# Substitutions in a nanobody designed against a DUF4258 protein

The target was a DUF4258 domain-containing protein from Corynebacterium.

Target sequence: MTSELVLTAHARRRMRQRGISQNEILQVLRDPETRFPGKSPGTTQYRKKLGNVICVVAVDDEYPWKIVTVFSVEEGF

Starting nanobody, numbered sequentially rather than by an antibody scheme: DVQLVESGGGVVQPGGSLRLSCVASGYTISTNNEGWYRQAPGKEREKVAHINLFGRTTYADSAKGRFTISRDESKNTVYLQMNSLRPEDTAAYYCRAIVPGLLSQYWGQGTLVTVSS

Predicted complex (target, then binder):
């Protein structure tokens, strides 16, 4: 467990549902391939292909990193 | 090494203006979150302004309409333009960066702003 992340209850649920590990979240944040504004104001979505494309939504101005949600997509948007 | 160095503080009369600068090294500001915070003696540090990696800005209520955060990517510098300054703006002002690739936050040393007659 790393002290760099705060995982909301929703994010933890999504991690279980999608089989996304905390290590994958850190890999995405450390070296994202794409970034764009999150749906909620003040959030950003980070993406990286780690098998599937892993998508991480985090709050812009908080540290430790507050993870709002995570999901995965097959290649593409 | 990531470093943030603030400058531009000083003593100014009420109603005056100052422009604070924060020069970053060890990362590129266009890909990160930067903000300005301040701490008056005996008070907790508070957010003043923030700019995200897409250029969207937010301000504390106390700064709205008077302060403007911006950045110049060619100089790797974040600015805080402070207008219509009041005695209650007297504080140490700090630059902060949240750097995703380094999984960390970083603070500058601070620059002192004193607003008085």

All structures and outcomes below were computed predictions, and none was tested by experiment.

1. Leu103Gly was predicted to lose binding relative to the template, the best design so far and at this point the starting nanobody. In CDR3, Leu103 had packed against the target's Glu4, Leu26, Leu29 and Arg30, and its backbone had hydrogen-bonded to the target's Tyr63. The mutant could not be placed on the target with confidence. Glycine probably left a hydrophobic patch uncovered while making the loop more flexible.

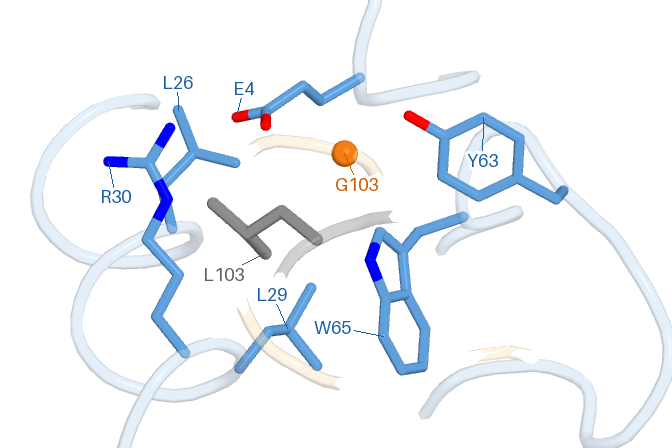
Leu103Gly near target residues Glu4, Leu26, Leu29, Arg30, Tyr63 and Trp65, with the old side chain in gray, the new in orange and the target in blue. In every panel, a dashed line is a polar contact in that particular model; the text counts only contacts that most of the models share.

2. The Arg56Ala substitution was neutral for predicted binding. This CDR2 arginine had only grazed the target's Pro37, and alanine made no consistent contact, so little seemed to depend on the long, charged side chain. The template was kept.

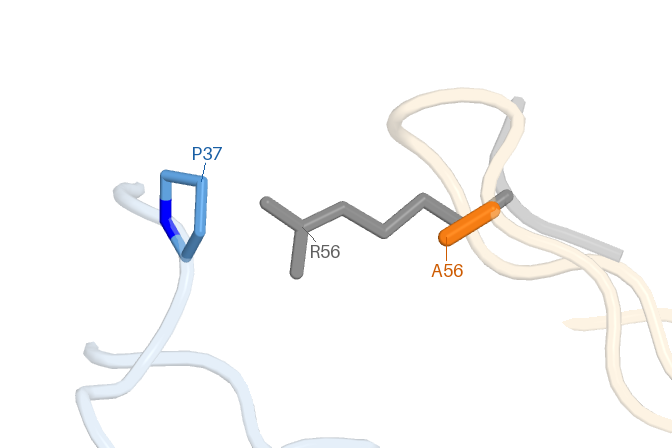
Arg56Ala beside the target's Pro37.

3. The mutant combining Asn52Glu, Gly101Val and Leu103Gly was expected to bind less tightly than the template, and was set aside. No reliable binding arrangement emerged. Asn52 in CDR2 had hydrogen-bonded to the target's Asp60, which a glutamate might repel, while Gly101 in CDR3 had lain at the edge of the target's Leu29 and Arg30. Since Leu103Gly was harmful alone, the other substitutions could not be judged.

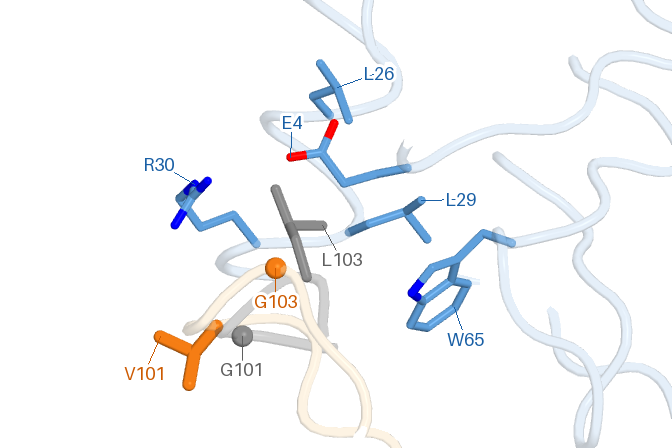
Leu103Gly and Gly101Val, with the mutant laid onto the template's pose, near the target's Glu4, Leu26, Leu29, Arg30 and Trp65.

4. In this binder, Pro100Ile greatly boosted predicted binding. The CDR3 proline had packed only against the target's Trp65, whereas isoleucine also reached Pro32 and Tyr46. The longer side chain probably covered this cluster of target rings more completely. The mutant became the template.

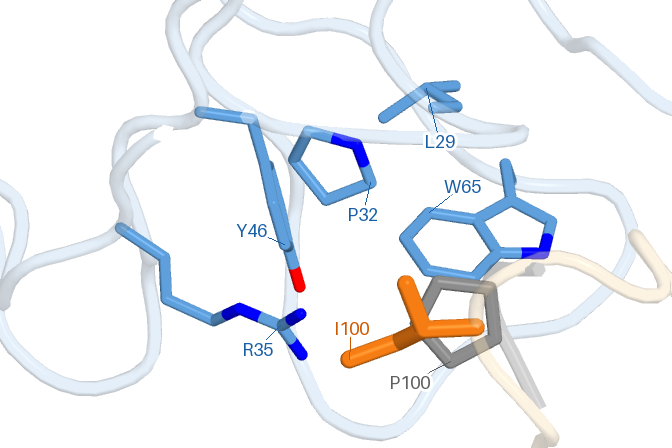
Pro100Ile among the target's Leu29, Pro32, Arg35, Tyr46 and Trp65.

5. The calculation estimated that Thr31Asp left binding essentially unchanged. Aspartate offered a charge complementary to the target's Arg35, but like the threonine before it, this CDR1 residue barely reached the arginine. The substitution was not adopted.

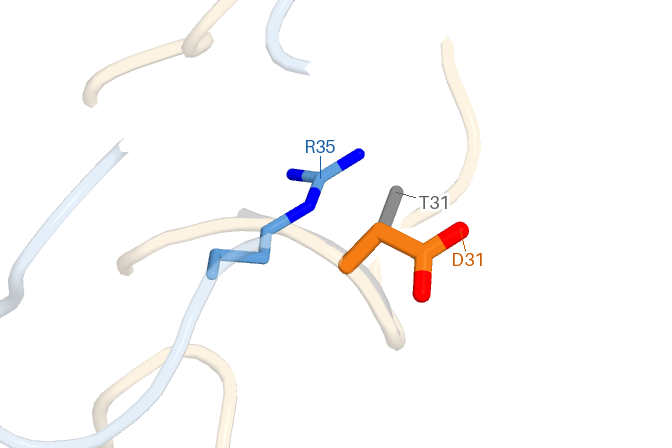
Thr31Asp beside the target's Arg35.

6. For Ile98Val, the result was a large loss of predicted binding. Ile98 in CDR3 had packed against the target's Asp61, Glu62 and Trp65, and valine retained only Trp65. Shorter by a single carbon, it apparently could not reach the acidic loop. Isoleucine stayed in the template.

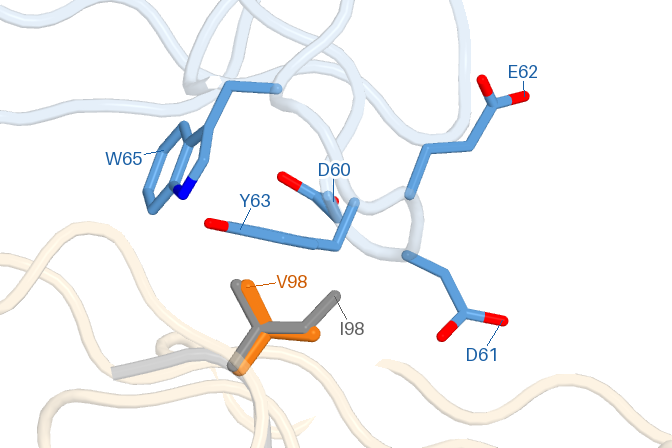
Ile98Val near the target's Asp60, Asp61, Glu62, Tyr63 and Trp65.

7. Together, Thr31Asn, Arg96Met and Gln105Phe severely hurt predicted binding and were discarded. Residue 31 remained marginal. In CDR3, methionine lost the hydrogen bond from Arg96 to the backbone of the target's Asp61, while phenylalanine extended the packing of residue 105 from the target's Tyr63 to Glu4 and Pro64 as well. The binder's Tyr37 and His50 gained hydrogen bonds to the acidic loop's backbone, but Ile98, Ile100 and Leu103 lost the target's Glu62, Pro32 and Glu4, respectively. CDR3 may have been displaced, although no single substitution could be blamed.

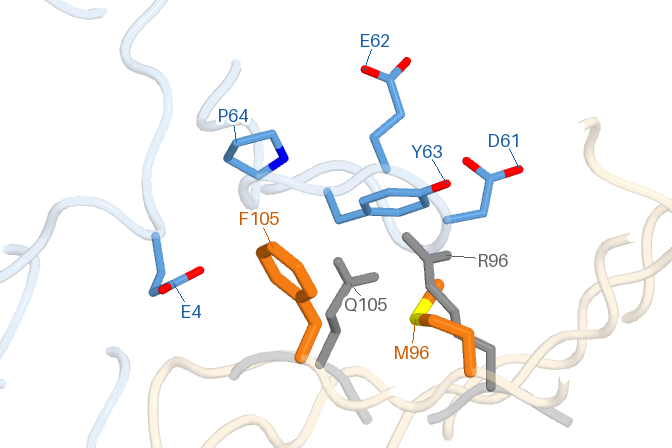
Gln105Phe and Arg96Met near the target's Glu4, Asp61, Glu62, Tyr63 and Pro64.

8. The Phe54His mutant was expected to bind about as tightly as the template. The CDR2 phenylalanine had lain against the target's Arg35, Phe36, Pro37 and Thr44. Histidine kept the packing on Phe36 and Pro37 and hydrogen-bonded to Thr44, suggesting that a smaller, polar ring could do similar work. Phenylalanine was retained.

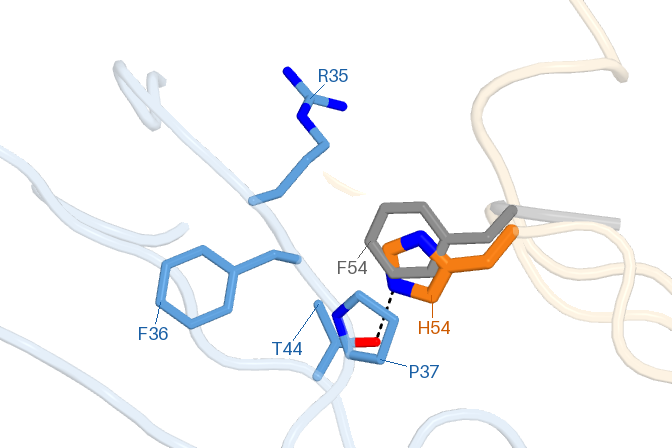
Phe54His against the target's Arg35, Phe36, Pro37 and Thr44.

9. Val99His, Leu103Glu and Ser104Ile, all in CDR3, sharply reduced predicted binding and were rejected. The mutant had no well-defined placement. Val99 and Ser104 had been peripheral, both brushing the target's Trp65, whereas Leu103 had packed on the target's Glu4, Leu29 and Arg30. Putting a carboxylate against Leu29 and near Glu4 was a plausible cause, though added bulk at the other positions could also have mattered.

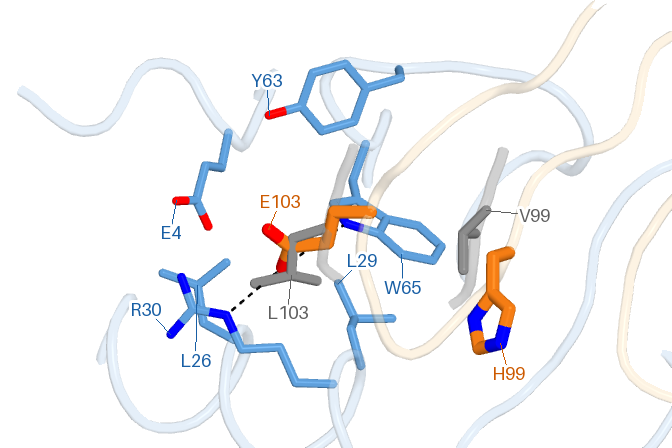
Leu103Glu and Val99His near the target's Glu4, Leu26, Leu29, Arg30, Tyr63 and Trp65.

10. The model estimated that Asn33Val, Arg56Asp and Gly101Asp together greatly diminished binding, so the template stood. In CDR1, valine packed on the target's Asp60 and Asp61 but lost the hydrogen bond from Asn33 to the Asp60 backbone. Asp56 made no lasting contact. Asp101 packed on the target's Arg30, replacing a backbone hydrogen bond between Gly101 and the target's Leu29. The binder's Tyr37, His50 and Arg96 made new polar contacts with Asp61, but Arg96 released its backbone, and Ile100 and Leu103 lost the target's Pro32 and Glu4. The new contacts apparently did not compensate.

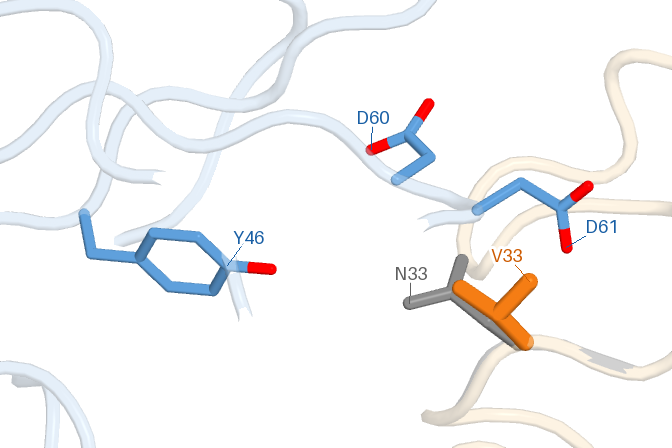
Asn33Val near the target's Tyr46, Asp60 and Asp61.

11. With Asn33Ser, Asn52Thr and Ile100Arg, the predicted result was a large loss relative to the template, which was kept. No dependable complex was obtained. Both asparagines had hydrogen-bonded to the target's Asp60, and the shorter hydroxyl side chains may have fallen short of it. Ile100 had covered the target's Pro32, Tyr46 and Trp65, but the effect of arginine there could not be separated from the rest.

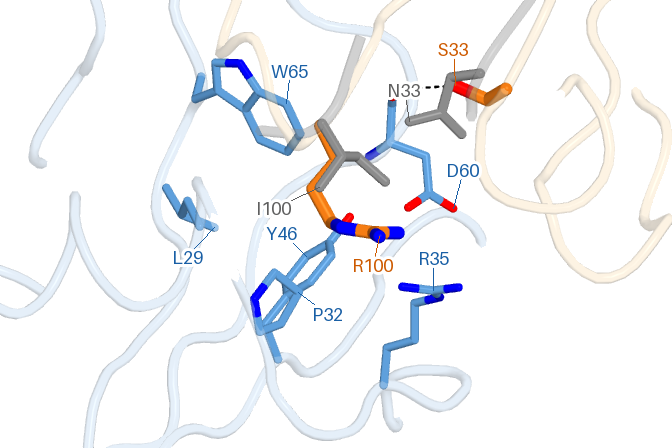
Ile100Arg and Asn33Ser near the target's Leu29, Pro32, Arg35, Tyr46, Asp60 and Trp65.

12. The Leu53Pro substitution hurt predicted binding and was not kept. Leu53 in CDR2 had packed on the target's Arg35 and Thr44, whereas proline only skimmed Thr44. The binder's Ile100 gained contact with the target's Leu29, but this seemed insufficient to offset the lost packing and any strain that proline imposed on CDR2.

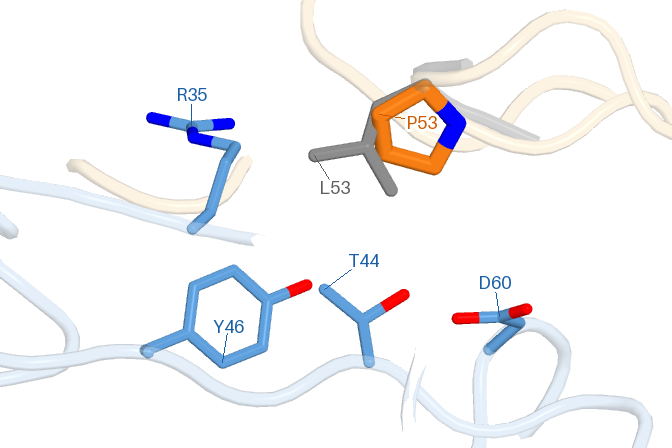
Leu53Pro near the target's Arg35, Thr44, Tyr46 and Asp60.

13. The His50Phe mutant was expected to bind more tightly and became the template. Both rings, at the base of CDR2, packed against the target's Asp60 and Asp61, so the contacts did not explain the gain. The larger, nonpolar ring may simply have fitted more snugly.

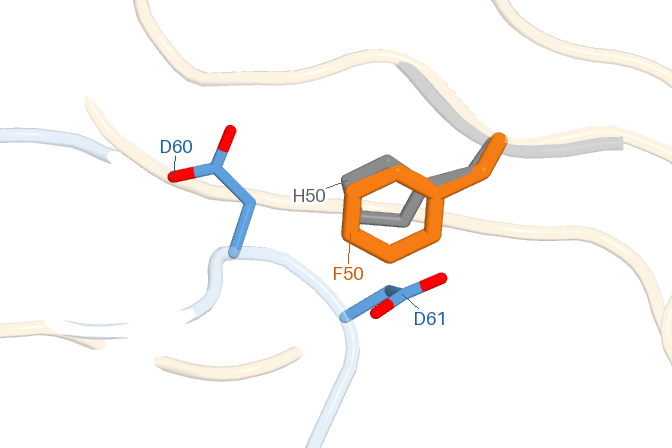
His50Phe against the target's Asp60 and Asp61.

14. In this binder, Gly101Ala sharply reduced predicted binding and was rejected. Both residues made only glancing contact with the target's Leu29 and Arg30. Elsewhere, Leu103 gained the target's Trp65, while Ile98 and Ile100 lost the target's Glu62 and Pro32. Glycine allows backbone angles that other residues resist, so its role was probably to shape CDR3, consistent with the losses in the mutants carrying valine or aspartate there.

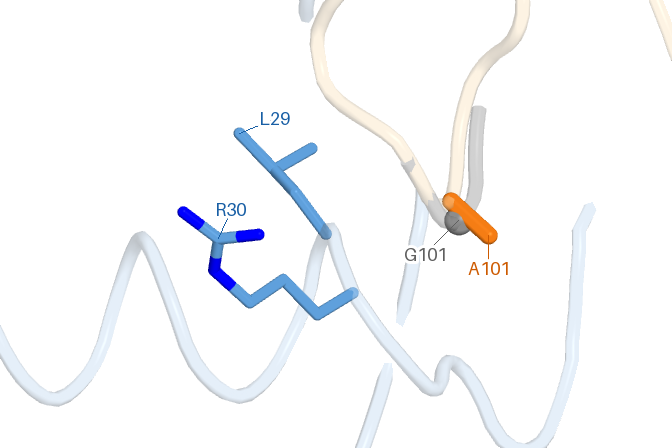
Gly101Ala beside the target's Leu29 and Arg30.

15. The model estimated that Thr31Asp, Ile98Leu and Ile100Arg together boosted binding. Asp31 now formed a salt bridge with the target's Arg35. Arg100 preserved the packing on the target's Pro32, Tyr46 and Trp65, presumably through its long stem, and added packing and a hydrogen bond to the backbone at Leu29. Its charge lay near Arg35, a repulsion that Asp31 may have eased. Leu98 packed only on the target's Asp61, while Leu103 picked up Trp65. Asn33 lost its packing on the target's Asp60, and the hydrogen bonds from Arg96 to the target's Asp61 and from Leu103 to its Tyr63 disappeared. Thr31Asp had been neutral alone and Ile100Arg had appeared in a much poorer mutant, so the gain could be credited only to the combination. All three substitutions entered the template.

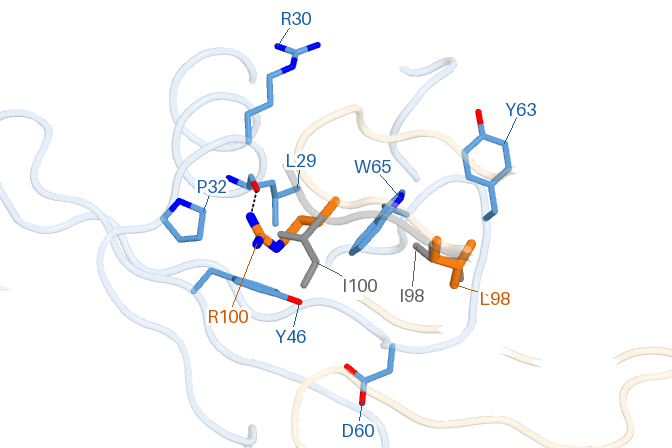
Ile100Arg and Ile98Leu near the target's Leu29, Arg30, Pro32, Tyr46, Asp60, Tyr63 and Trp65.

16. For Phe54Ala, the result was a large loss of predicted binding. Alanine gave up all the ring's packing on the target's Arg35, Phe36, Pro37 and Thr44, although the binder's Arg96 regained its hydrogen bond to the target's Asp61 backbone. Since histidine had been tolerated, the position appeared to need a broad, flat side chain. Phenylalanine stayed.

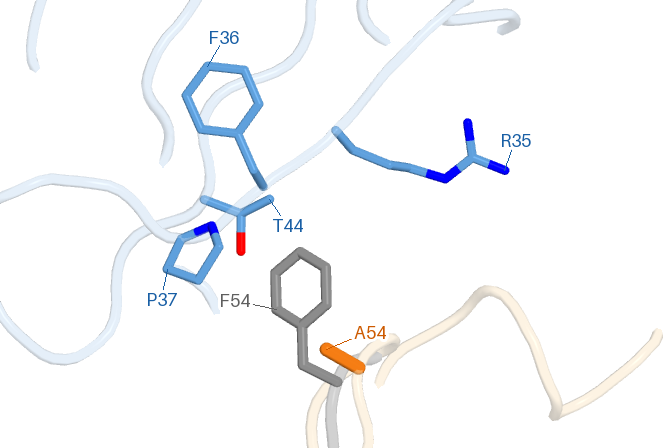
Phe54Ala near the target's Arg35, Phe36, Pro37 and Thr44.

17. Phe50Leu, Leu98Val and Arg100Lys together badly hurt predicted binding and were dropped. The mutant's position on the target was uncertain. Each substitution trimmed a contacting side chain: Phe50 and Leu98 had rested on the target's Asp61, and Arg100 had stretched from its Trp65 to Leu29. Valine at 98 had already been costly alone, so the other two substitutions were not necessarily at fault.

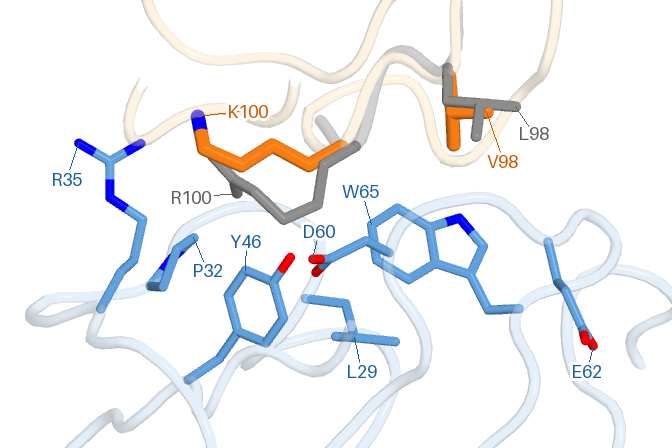
Arg100Lys and Leu98Val near the target's Leu29, Pro32, Arg35, Tyr46, Asp60, Glu62 and Trp65.

18. The Asn33Tyr mutant was expected to bind far less tightly than the template, which was retained. In place of the asparagine's hydrogen bond to the target's Asp60 backbone, tyrosine hydrogen-bonded to Thr44, Tyr46 and Asp60 and packed on Asp60 and Trp65. The binder's Leu98 and Arg100 also gained contacts with the target's Tyr63 and Arg30, respectively. These richer contacts did not account for the loss, though the bulky ring may have crowded the site.

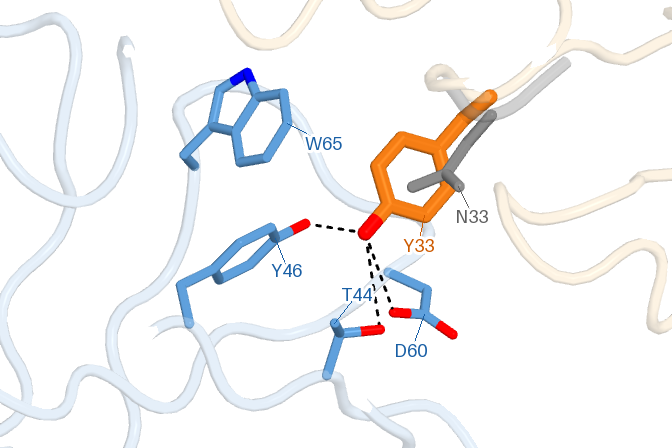
Asn33Tyr among the target's Thr44, Tyr46, Asp60 and Trp65.

19. In this binder, Leu53Arg greatly reduced predicted binding and was not adopted. Leucine had packed on the target's Arg35 and Thr44, and the mutant yielded no trustworthy arrangement. Arginine probably brought an unwelcome positive charge beside Arg35. With the proline result, this suggested that the site preferred an uncharged side chain of leucine's reach.

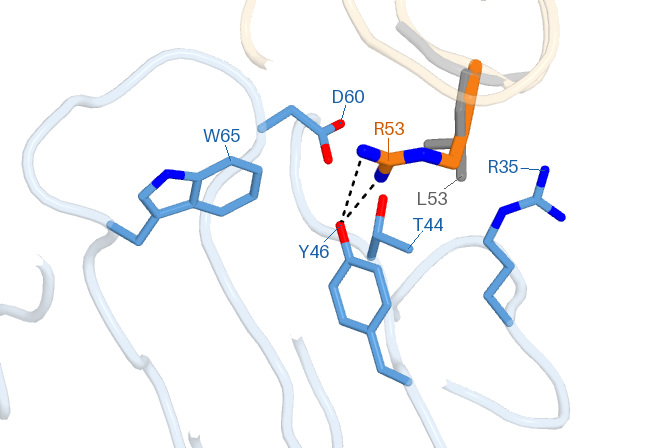
Leu53Arg near the target's Arg35, Thr44, Tyr46, Asp60 and Trp65.

The best design overall was mutant 15, which differed from the starting nanobody by Thr31Asp, His50Phe, Ile98Leu and Pro100Arg. It was predicted to bind far better than the start, with a confidently modelled interface.

Final sequence: DVQLVESGGGVVQPGGSLRLSCVASGYTISDNNEGWYRQAPGKEREKVAFINLFGRTTYADSAKGRFTISRDESKNTVYLQMNSLRPEDTAAYYCRALVRGLLSQYWGQGTLVTVSS

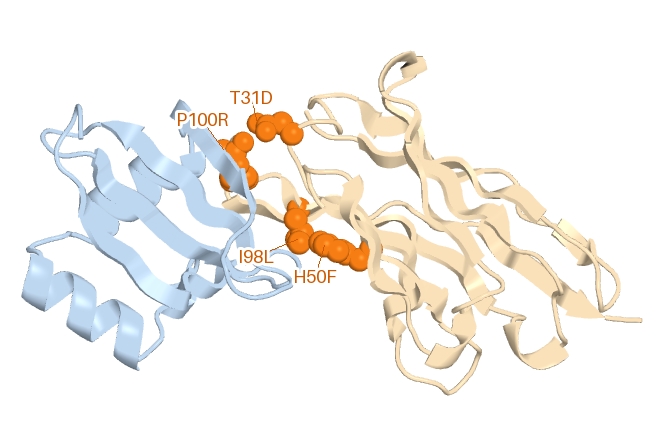
The whole final complex, with the target in pale blue, the binder in pale orange and the side chains that differ from the start as orange spheres.

Against this target, the predictions favored CDR3 coverage of a largely hydrophobic surface. Binder position 100 did best with a side chain able to span the target's Pro32, Tyr46 and Trp65: isoleucine, or arginine when accompanied by Asp31 and Leu98. Leucine was preferred at binder position 103, against the target's Leu29 and Arg30, and glycine at 101. On the target's strands around Arg35, Phe36, Pro37 and Thr44, the favored binder residues were leucine at 53 and an aromatic ring at 54.

At the target's Asp60 and Asp61, the predictions favored asparagines at binder positions 33 and 52, phenylalanine at 50 and isoleucine or leucine at 98, although Asn52 was never changed alone. The framework residue Lys47, never varied, supplied a salt bridge to Asp61. Binder position 56 appeared to matter little. The predictions argued against stripping the side chain from 54 or 103, shortening 98, adding bulk at 33 or 101, and placing proline or arginine at 53.